The antibody Fv in this run covered a largely hydrophobic patch, edged with basic side chains, on an XRE-family helix-turn-helix transcriptional regulator from Cytophagales. The patch combined several helices with the target's N-terminus and C-terminal tail.

Target: MYIGSKLRKLRDQRRISTREIADKAGIAQSTYLDWEQDKTSPRLKNFAKLAEAFQLSPKELMDYLLDGKGEETLRS

Starting antibody: VH: QVQLQQSGAELVKPGASVKISCKASGVTLTKYYMNWVKQRPGKGLEWIGQIDPENGKTNYNGKFKGKATLTADKSSSTAYMQLSSLSSEDSAVYFCARVFDRRGVSFMDYWGQGTSVTVSS VL: DIQMTQTTSSLSASLGDRVTISCRASQDTGDYLNWYQQKPDGTVKLLIYYVFITESGVPSRFSGSGSGTDYSLTISNLEQEDIATYFCQQYKNKPYTFGGGTKLEIK

Predicted structure:
Amino acid sequence: MYIGSKLRKLRDQRRISTREIADKAGIAQSTYLDWEQDKTSPRLKNFAKLAEAFQLSPKELMDYLLDGKGEETLRS
Amino acid sequence: QVQLQQSGAELVKPGASVKISCKASGVTLTKYYMNWVKQRPGKGLEWIGQIDPENGKTNYNGKFKGKATLTADKSSSTAYMQLSSLSSEDSAVYFCARVFDRRGVSFMDYWGQGTSVTVSS
Amino acid sequence: DIQMTQTTSSLSASLGDRVTISCRASQDTGDYLNWYQQKPDGTVKLLIYYVFITESGVPSRFSGSGSGTDYSLTISNLEQEDIATYFCQQYKNKPYTFGGGTKLEIK
Repeated sequence: MYIGSKLRKLRDQRRISTREIADKAGIAQSTYLDWEQDKTSPRLKNFAKLAEAFQLSPKELMDYLLDGKGEETLRS
Repeated sequence: QVQLQQSGAELVKPGASVKISCKASGVTLTKYYMNWVKQRPGKGLEWIGQIDPENGKTNYNGKFKGKATLTADKSSSTAYMQLSSLSSEDSAVYFCARVFDRRGVSFMDYWGQGTSVTVSS
Repeated sequence: DIQMTQTTSSLSASLGDRVTISCRASQDTGDYLNWYQQKPDGTVKLLIYYVFITESGVPSRFSGSGSGTDYSLTISNLEQEDIATYFCQQYKNKPYTFGGGTKLEIK
């Protein structure tokens, strides 16, 4: 997944630091930073923890991360 | 509302060719890739290939190279699949399906109704 | 190629039951896994993408789980409309591949 910019934007909208969101999710700050930099992607278990930390359901978080319908369509 | 309407059933003889159409409505065809999927009774589903309708680029399952040819016509909002040198193994239902692909997440969110092809000797 | 295996080809259950349909990959899919439903009339729809995310309009009694090579689709409180064949699909590597399908019937 290529979600780092969307994660950063969501975190900025909620005015919380990378350490703060990582602590809420129960994940290492370095792991979260790797996600924001698109170095790695959260797997199912960590994705669910991250959604909870943002006070979203997994579906709500995914809907936000994929809410690029106003952006140019990206093709693989 | 997004809809993919496929052409009707085909009954053909071995060695012939057929061309199946898939007309998109309620969506801009060129904004999404189109997959084609084969279903034989008892054989499950097989991915045939994918076309980018904007530029005509294709990616085929190697099993279907030389068998299937994918094309698209932007002006009519229609994707096509041609099957050549038909044999009994080509008797199946064929689906077109729209590909949502964003940020590395990909799925087929809208499917055509399917087109039955029967090859009889 | 990544091979997808649904070892149960047919499953019979009663209304109100909880059923679990298994899907196994020959190698790690990176959680790039979807579930599709095919009704008896042949129509196909997306149920679940990215292992556990339900598509809009899909009843909450459908859920997905798993990781790596082992995945499951669970249907709680089985209803008559759930008579269908269920397919898993990986999209980590081309060619994209499907499980063989699990046909669900009501006793």

All structures and effects on binding described here were computed, and none was measured in a laboratory. H: and L: mark the antibody's heavy and light chains, each numbered sequentially, while target residues have no prefix. Each mutant was built on and compared with the incumbent, the best design so far.

## Mutant 1: CDR-H3 and CDR-L2

H:Asp101→Gln replaced a hydrogen-bond partner of Ser76, and L:Glu55→Ala shortened a side chain that grazed Lys59. The mutant was expected to be a stronger binder and became the incumbent. Both new residues only brushed the target, although L:Tyr49 gained contact with Leu66. These contacts did not clearly explain the improvement.

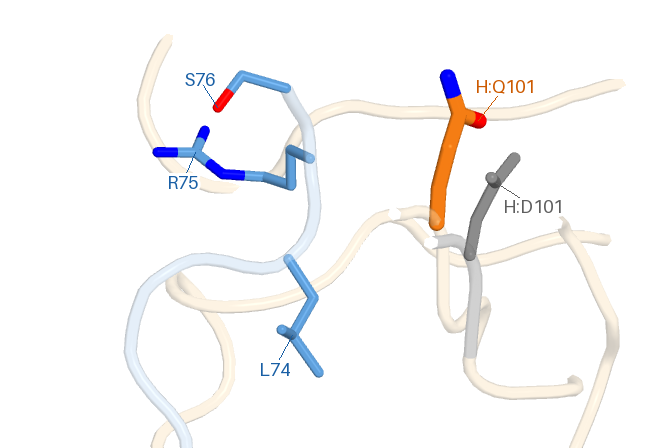
H:Asp101→Gln near Leu74, Arg75 and Ser76, with the old side chain gray, the new one orange and the target blue. These views use one predicted model apiece and draw its polar contacts as dashes; only those that persist from model to model count as bonds in the text.

## Mutant 2: CDR-H1

H:Lys31→Gln removed a charge that skimmed the target's tail from Thr73 to Arg75. Predicted binding was about the same, so the incumbent stayed. The glutamine rested against Thr73, a peripheral contact that apparently added little.

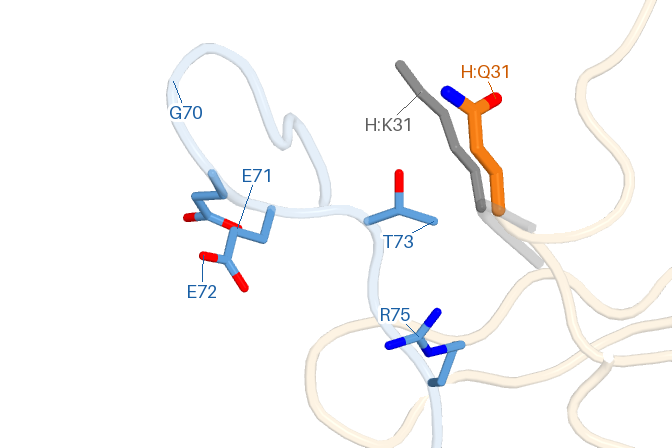
H:Lys31→Gln beside Glu71, Thr73 and Arg75.

## Mutant 3: CDR-H3

H:Gly104→Leu added bulk where glycine had scarcely reached Tyr2. A weaker binder was expected, and the mutation was dropped. Leucine met Ile3, Phe47 and Met62, but the antibody moved and H:Arg103 lost its hydrogen bonds to Tyr2 and Ser5. Making room for the leucine probably cost more than its hydrophobic contacts repaid.

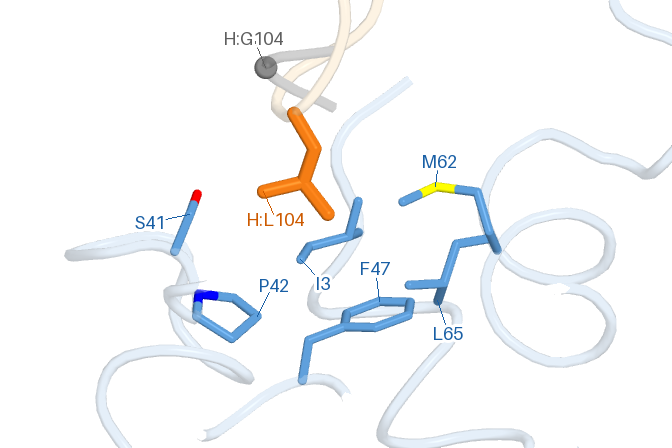
H:Gly104→Leu near Ile3, Phe47 and Met62, with the old binder overlaid on the new pose.

## Mutant 4: CDR-L2

L:Phe52→Ile exchanged a ring lying against Leu44 and Phe47 for a smaller, branched side chain. This mutant was expected to be a much stronger binder and took over as incumbent. Isoleucine nestled against Leu44 and Pro58, L:Asp31 gained a hydrogen bond to the Leu44 backbone, and H:Arg103 reached Ile3. Less bulk may have let the neighbouring loops settle closer.

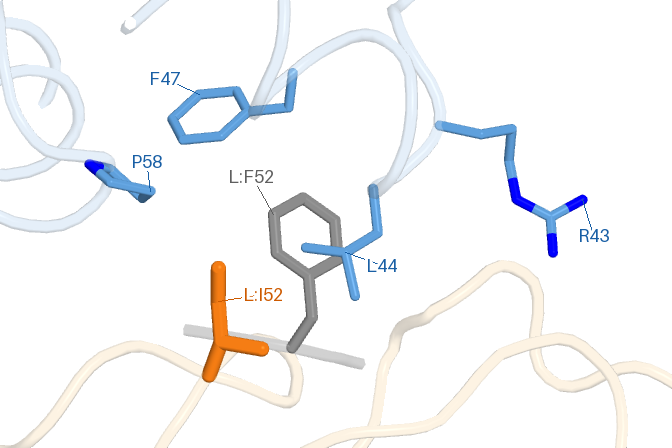
L:Phe52→Ile among Leu44, Phe47 and Pro58.

## Mutant 5: CDR-H3 and the light framework

H:Arg103→Tyr replaced a residue that hydrogen-bonded to Ser5 and the backbones of Tyr2 and Leu65. L:Tyr49→Phe altered a ring touching Met62 and Leu66. The pair was expected to bind more weakly and was discarded.

The phenylalanine preserved its contacts. Tyrosine kept the main-chain bond with Tyr2 and found Glu71, but lost the arginine's other hydrogen bonds. That loss was the likelier cause, since one hydroxyl cannot replace a guanidinium group's several donors.

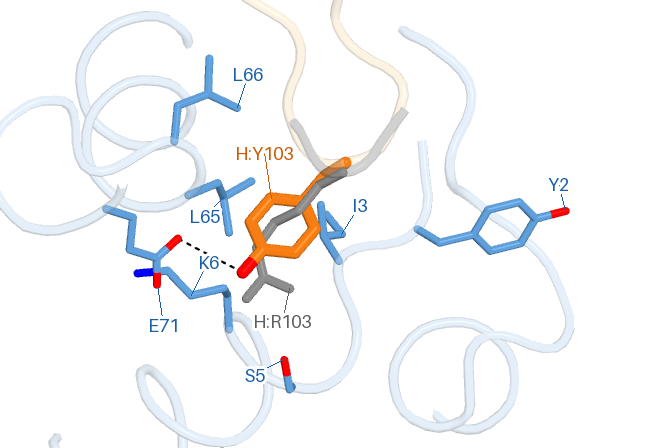
H:Arg103→Tyr among Tyr2, Ser5, Leu65 and Glu71.

## Mutant 6: CDR-L1 and CDR-L2

L:Tyr32→Lys replaced a partner of the Met1 backbone. L:Tyr50→Thr, L:Val51→Ser and L:Ile53→Leu changed residues that together covered Met1, Leu44, Phe47, Pro58, Lys59 and Met62. The prediction was for a much weaker binder, and the incumbent remained. No reliable complex emerged, though putting small polar residues against a hydrophobic patch was a plausible cause.

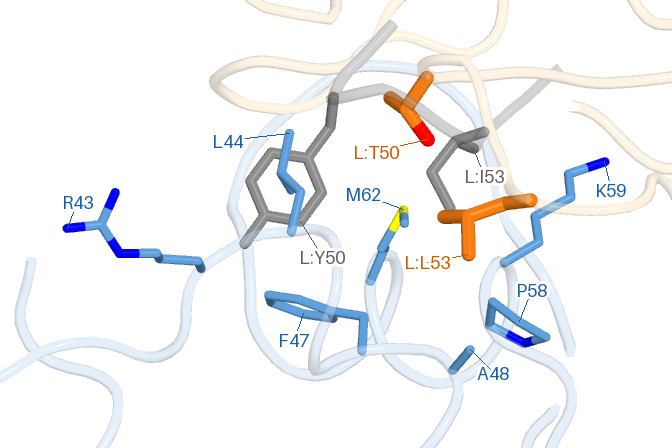
L:Tyr50→Thr and L:Ile53→Leu near Leu44, Phe47, Pro58 and Met62.

## Mutant 7: CDR-H2 and CDR-L1

H:Glu54→Thr changed a residue at the fringe of Arg75. L:Asp31→Met removed the carboxylate that bridged to Arg43 and hydrogen-bonded to the Leu44 backbone. Expected to be a far weaker binder, the mutant was set aside.

Threonine formed a hydrogen bond with Arg75, but methionine merely leaned on Arg43 and Leu44, and L:Tyr50 lost contact with Pro42 and Leu44. The missing carboxylate was the main suspect.

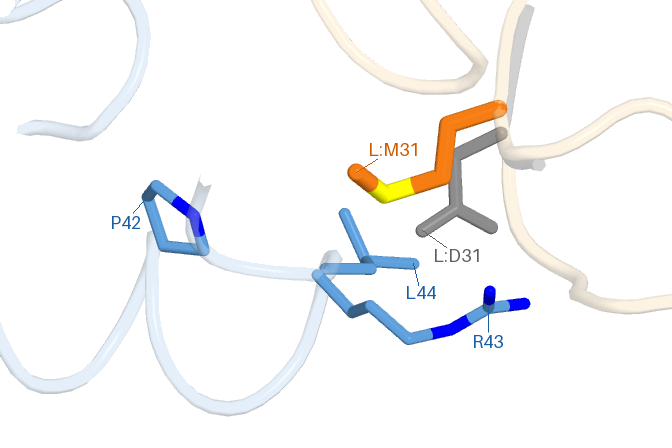
L:Asp31→Met beside Pro42, Arg43 and Leu44.

## Mutant 8: CDR-L1

L:Asp28→Ser took away another salt-bridge partner of Arg43. On its own, this gave what was expected to be a weaker binder, so the aspartate stayed. Serine made no lasting contact, suggesting that Arg43 benefited from an acid here even with L:Asp31 present.

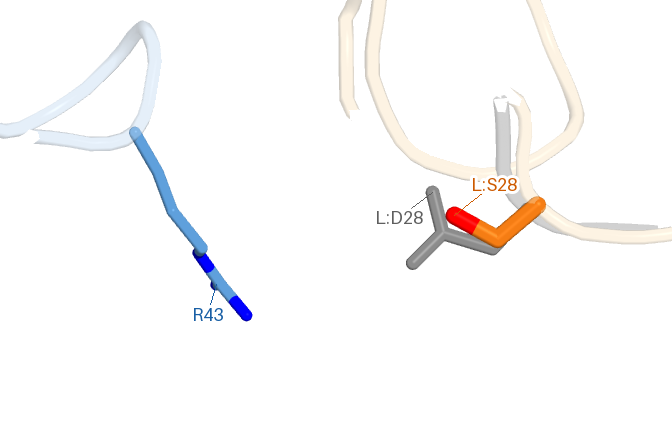
L:Asp28→Ser near Arg43.

## Mutant 9: CDR-H3, CDR-L1 and CDR-L2

H:Arg102→Asn and H:Arg103→Phe replaced the arginines that bonded to the backbones of Leu66, Tyr2 and Leu65. L:Asp31→Phe removed an acid from Arg43, and L:Ile53→Leu reshaped a contact with Pro58, Lys59 and Met62. Much weaker binding was expected, and none was kept. The antibody could not be placed with confidence, perhaps because several polar anchors had changed at once.

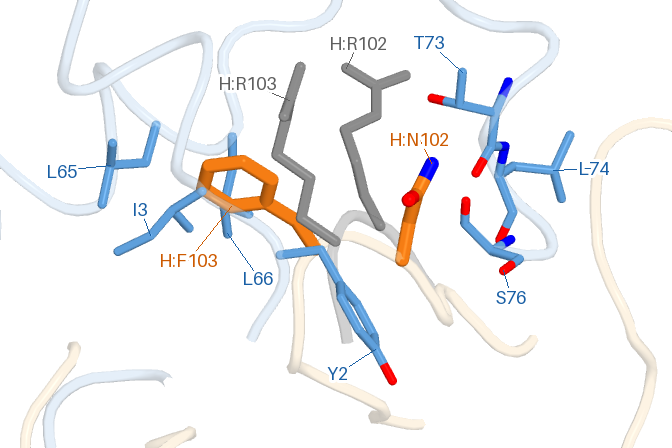
H:Arg103→Phe and H:Arg102→Asn near Tyr2, Leu65 and Leu66, with the mutant overlaid on the earlier pose.

## Mutant 10: CDR-H1, CDR-H2 and CDR-L1

H:Tyr33→Arg and H:Glu54→Arg changed residues that respectively pressed against and grazed Arg75. L:Asp31→Glu lengthened the acid at Arg43, and L:Tyr32→Leu removed the hydrogen bond to Met1. The mutant was expected to bind about as well as the incumbent, which held its place.

Both arginines lay against Leu74, leucine made no persistent contact, and glutamate preserved the aspartate's interactions. The tail seemed accommodating, although gains and losses could have cancelled.

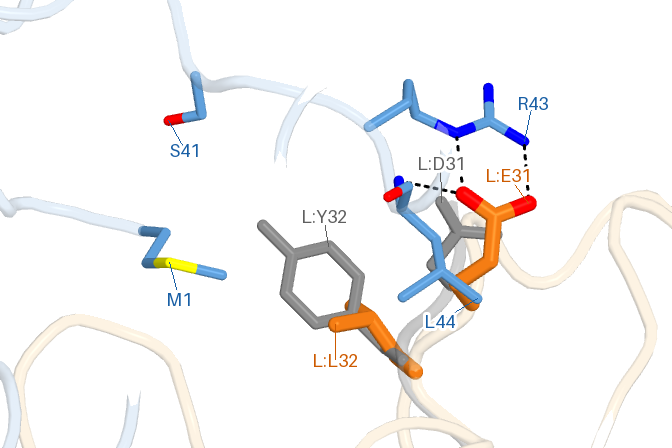
L:Asp31→Glu and L:Tyr32→Leu near Met1, Arg43 and Leu44.

## Mutant 11: CDR-H3, CDR-L1 and CDR-L2

H:Val105→Ser and L:Ile53→Thr put hydroxyls into hydrophobic contacts, the first with Met1 and Leu66, the second with Pro58, Lys59 and Met62. L:Gly30→Gln added a side chain near Arg43, and L:Tyr32→Arg replaced the Met1 backbone partner. The combination was expected to be a much weaker binder and was rejected. No trustworthy arrangement was found, so lost hydrophobic cover was only a possible explanation.

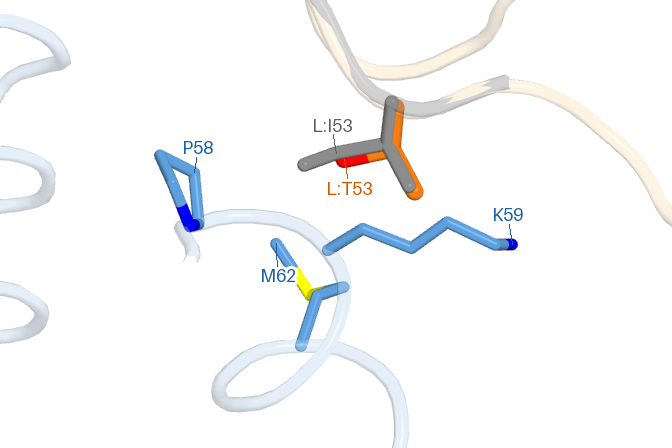
L:Ile53→Thr near Pro58, Lys59 and Met62, with the mutant overlaid on the earlier pose.

## Mutant 12: CDR-H3

H:Arg102→Leu and H:Arg103→Pro replaced the residues bonding to Leu66 and to Tyr2, Ser5 and Leu65. Predicted binding fell sharply, and both arginines were retained. Leucine touched Leu66 and Lys69, and proline touched Met1 and Tyr2, but the hydrogen bonds vanished. Neither side chain can donate one, and proline also lacks a backbone NH, which probably left the loop poorly anchored.

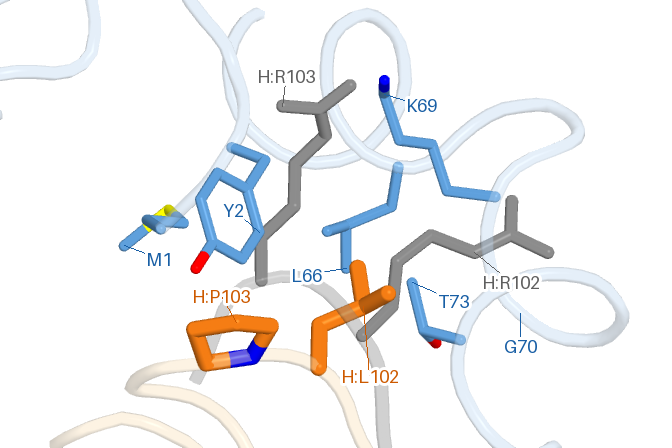
H:Arg103→Pro and H:Arg102→Leu near Met1, Tyr2, Leu66 and Lys69, with the old binder overlaid on the new pose.

## Mutant 13: CDR-L1

L:Tyr32→Pro removed the hydrogen bond to the Met1 backbone. The result was expected to be a weaker binder and was not carried forward. Proline stayed clear of the target, while L:Asp31 and L:Tyr50 lost their packing against Leu44. Because leucine here had been tolerated in mutant 10, proline's constraint on the loop may have mattered more than the missing bond.

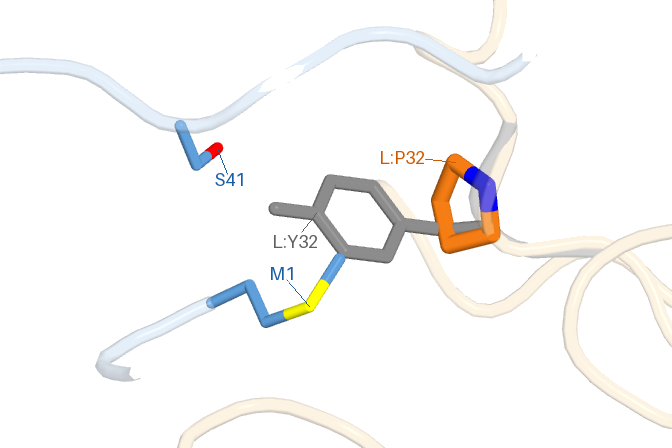
L:Tyr32→Pro near Met1 and Ser41.

## Mutant 14: CDR-L1

L:Gly30→Leu added a side chain where glycine hardly reached Arg43. L:Asp31→Glu lengthened the acid holding Arg43 and the Leu44 backbone. Together they were expected to make a stronger binder, which became the incumbent. Glutamate maintained those interactions while leucine lay against Arg43. Covering the arginine's hydrocarbon stem while still pairing its charge plausibly helped, though neither mutation was tested alone.

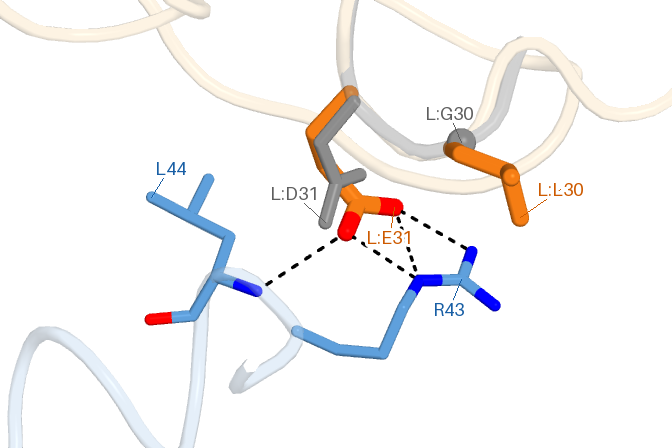
L:Asp31→Glu and L:Gly30→Leu beside Arg43 and Leu44.

## Mutant 15: CDR-H3 and CDR-L2

H:Val99→Gly changed a residue with no regular target contact. L:Tyr50→Phe removed a hydroxyl bonded to the Pro42 backbone, L:Ile53→Leu reshaped the contact with Pro58, Lys59 and Met62, and L:Thr54→Pro replaced a residue whose backbone bonded to Lys59. Stronger binding was expected, and all four entered the incumbent.

Phenylalanine and leucine kept their predecessors' hydrophobic contacts, glycine stayed off the target, and proline only brushed Lys59. L:Tyr49 left Met62 and Leu66 to hydrogen-bond with Lys59. The bonds lost at L:50 and L:54 seemed dispensable, but the source of the gain was unclear.

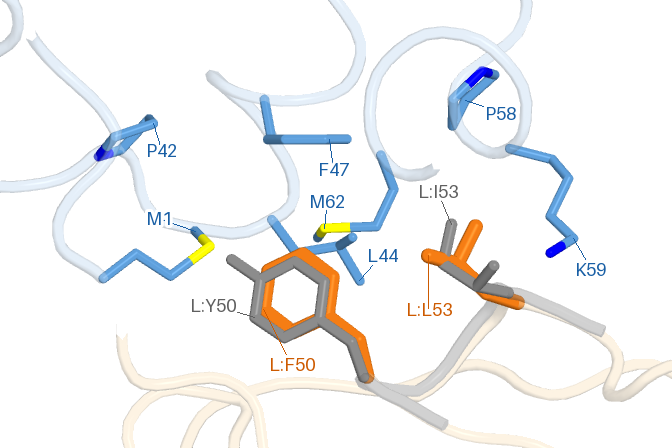
L:Tyr50→Phe and L:Ile53→Leu against Met1, Leu44, Phe47, Pro58 and Met62.

## Mutant 16: CDR-H1 and the light chain

H:Thr30→Ala changed a residue whose backbone bonded to Arg75, and L:Asp28→Val removed a salt bridge to Arg43. L:Tyr49→Ile and L:Pro54→Leu replaced residues that respectively bonded to and skimmed Lys59. This was expected to be a far weaker binder, leaving the incumbent in place. The complex was too uncertain to interpret, although losing L:Asp28 had already proved unfavorable in mutant 8.

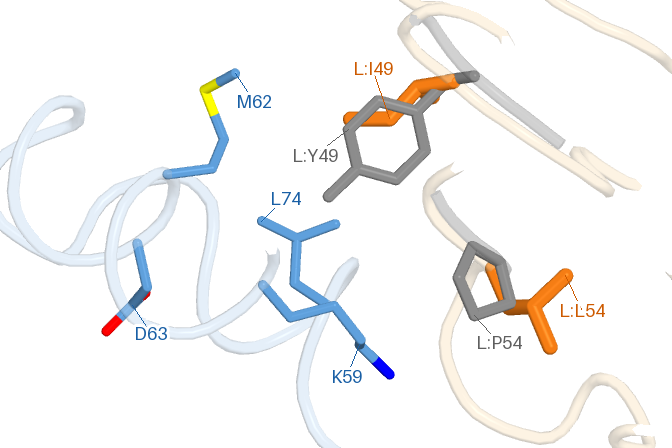
L:Tyr49→Ile and L:Pro54→Leu near Lys59, Met62 and Asp63.

## Mutant 17: CDR-H3 and CDR-L1

H:Arg102→Glu reversed the charge of the residue bonded to the Leu66 backbone. L:Glu31→Asn neutralized the acid at Arg43 and Leu44. A much weaker binder was expected, and both were discarded. No dependable binding mode appeared. Glutamate is a poor partner for a backbone carbonyl and asparagine cannot form a salt bridge, so either could have contributed.

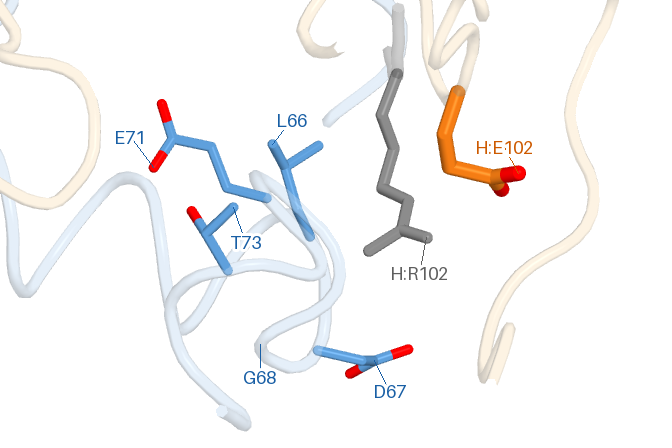
H:Arg102→Glu near Leu66, Asp67 and Glu71.

## Mutant 18: CDR-H1 and CDR-H3

H:Lys31→Asp and H:Tyr33→Lys changed neighbours of Arg75. H:Arg103→Pro removed bonds to Tyr2, Ser5, Leu65 and Glu71, while H:Val105→Ile enlarged a contact with Met1, Met62 and Leu66. The mutant was expected to bind far more weakly and was dropped.

The antibody shifted on the target. Aspartate paired with Lys69, lysine lost contact, proline bonded to Ser41 through its backbone, and isoleucine kept only Met62. H:Arg102 also released Leu66, so disruption of the CDR-H3 anchor was a likely cause.

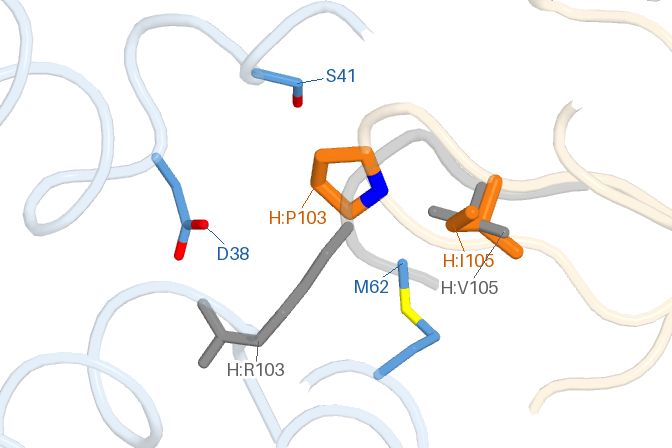
H:Arg103→Pro and H:Val105→Ile near Asp38, Ser41 and Met62, with the old binder overlaid on the new pose.

## What the target wants

The best design was mutant 15, which also carried the mutations of mutants 1, 4 and 14. It had a confidently modelled interface and was expected to be a much stronger binder than the starting antibody.

Final antibody: VH: QVQLQQSGAELVKPGASVKISCKASGVTLTKYYMNWVKQRPGKGLEWIGQIDPENGKTNYNGKFKGKATLTADKSSSTAYMQLSSLSSEDSAVYFCARGFQRRGVSFMDYWGQGTSVTVSS VL: DIQMTQTTSSLSASLGDRVTISCRASQDTLEYLNWYQQKPDGTVKLLIYFVILPASGVPSRFSGSGSGTDYSLTISNLEQEDIATYFCQQYKNKPYTFGGGTKLEIK

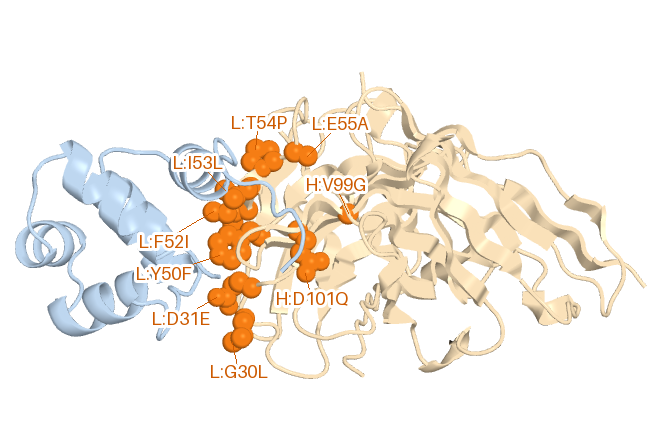
The whole final complex, with the target pale blue, the binder pale orange and side chains that differ from the start as orange spheres.

The predictions favored well-fitted hydrophobic side chains over Met1, Leu44, Phe47, Pro58, Met62 and Leu66, supplied by L:Phe50, L:Val51, L:Ile52, L:Leu53 and H:Val105. Fit appeared to matter more than size, with isoleucine clearly preferred to phenylalanine at L:52.

They also favored polar anchors around that patch. Arg43 was best served by acids at L:28 and L:31, with L:Leu30 alongside. The backbones of Tyr2, Leu65 and Leu66 suited the hydrogen-bond donors of H:Arg102 and H:Arg103. Arg75 remained held by H:Thr30, H:Tyr33 and H:Asp52, though the tail seemed more tolerant of change.

Single mutations argued against leucine at H:104, proline at L:32 and losing the acid at L:28. Combined mutations suggested, less directly, avoiding polar residues on the hydrophobic patch, an uncharged L:31 and any replacement of the two CDR-H3 arginines.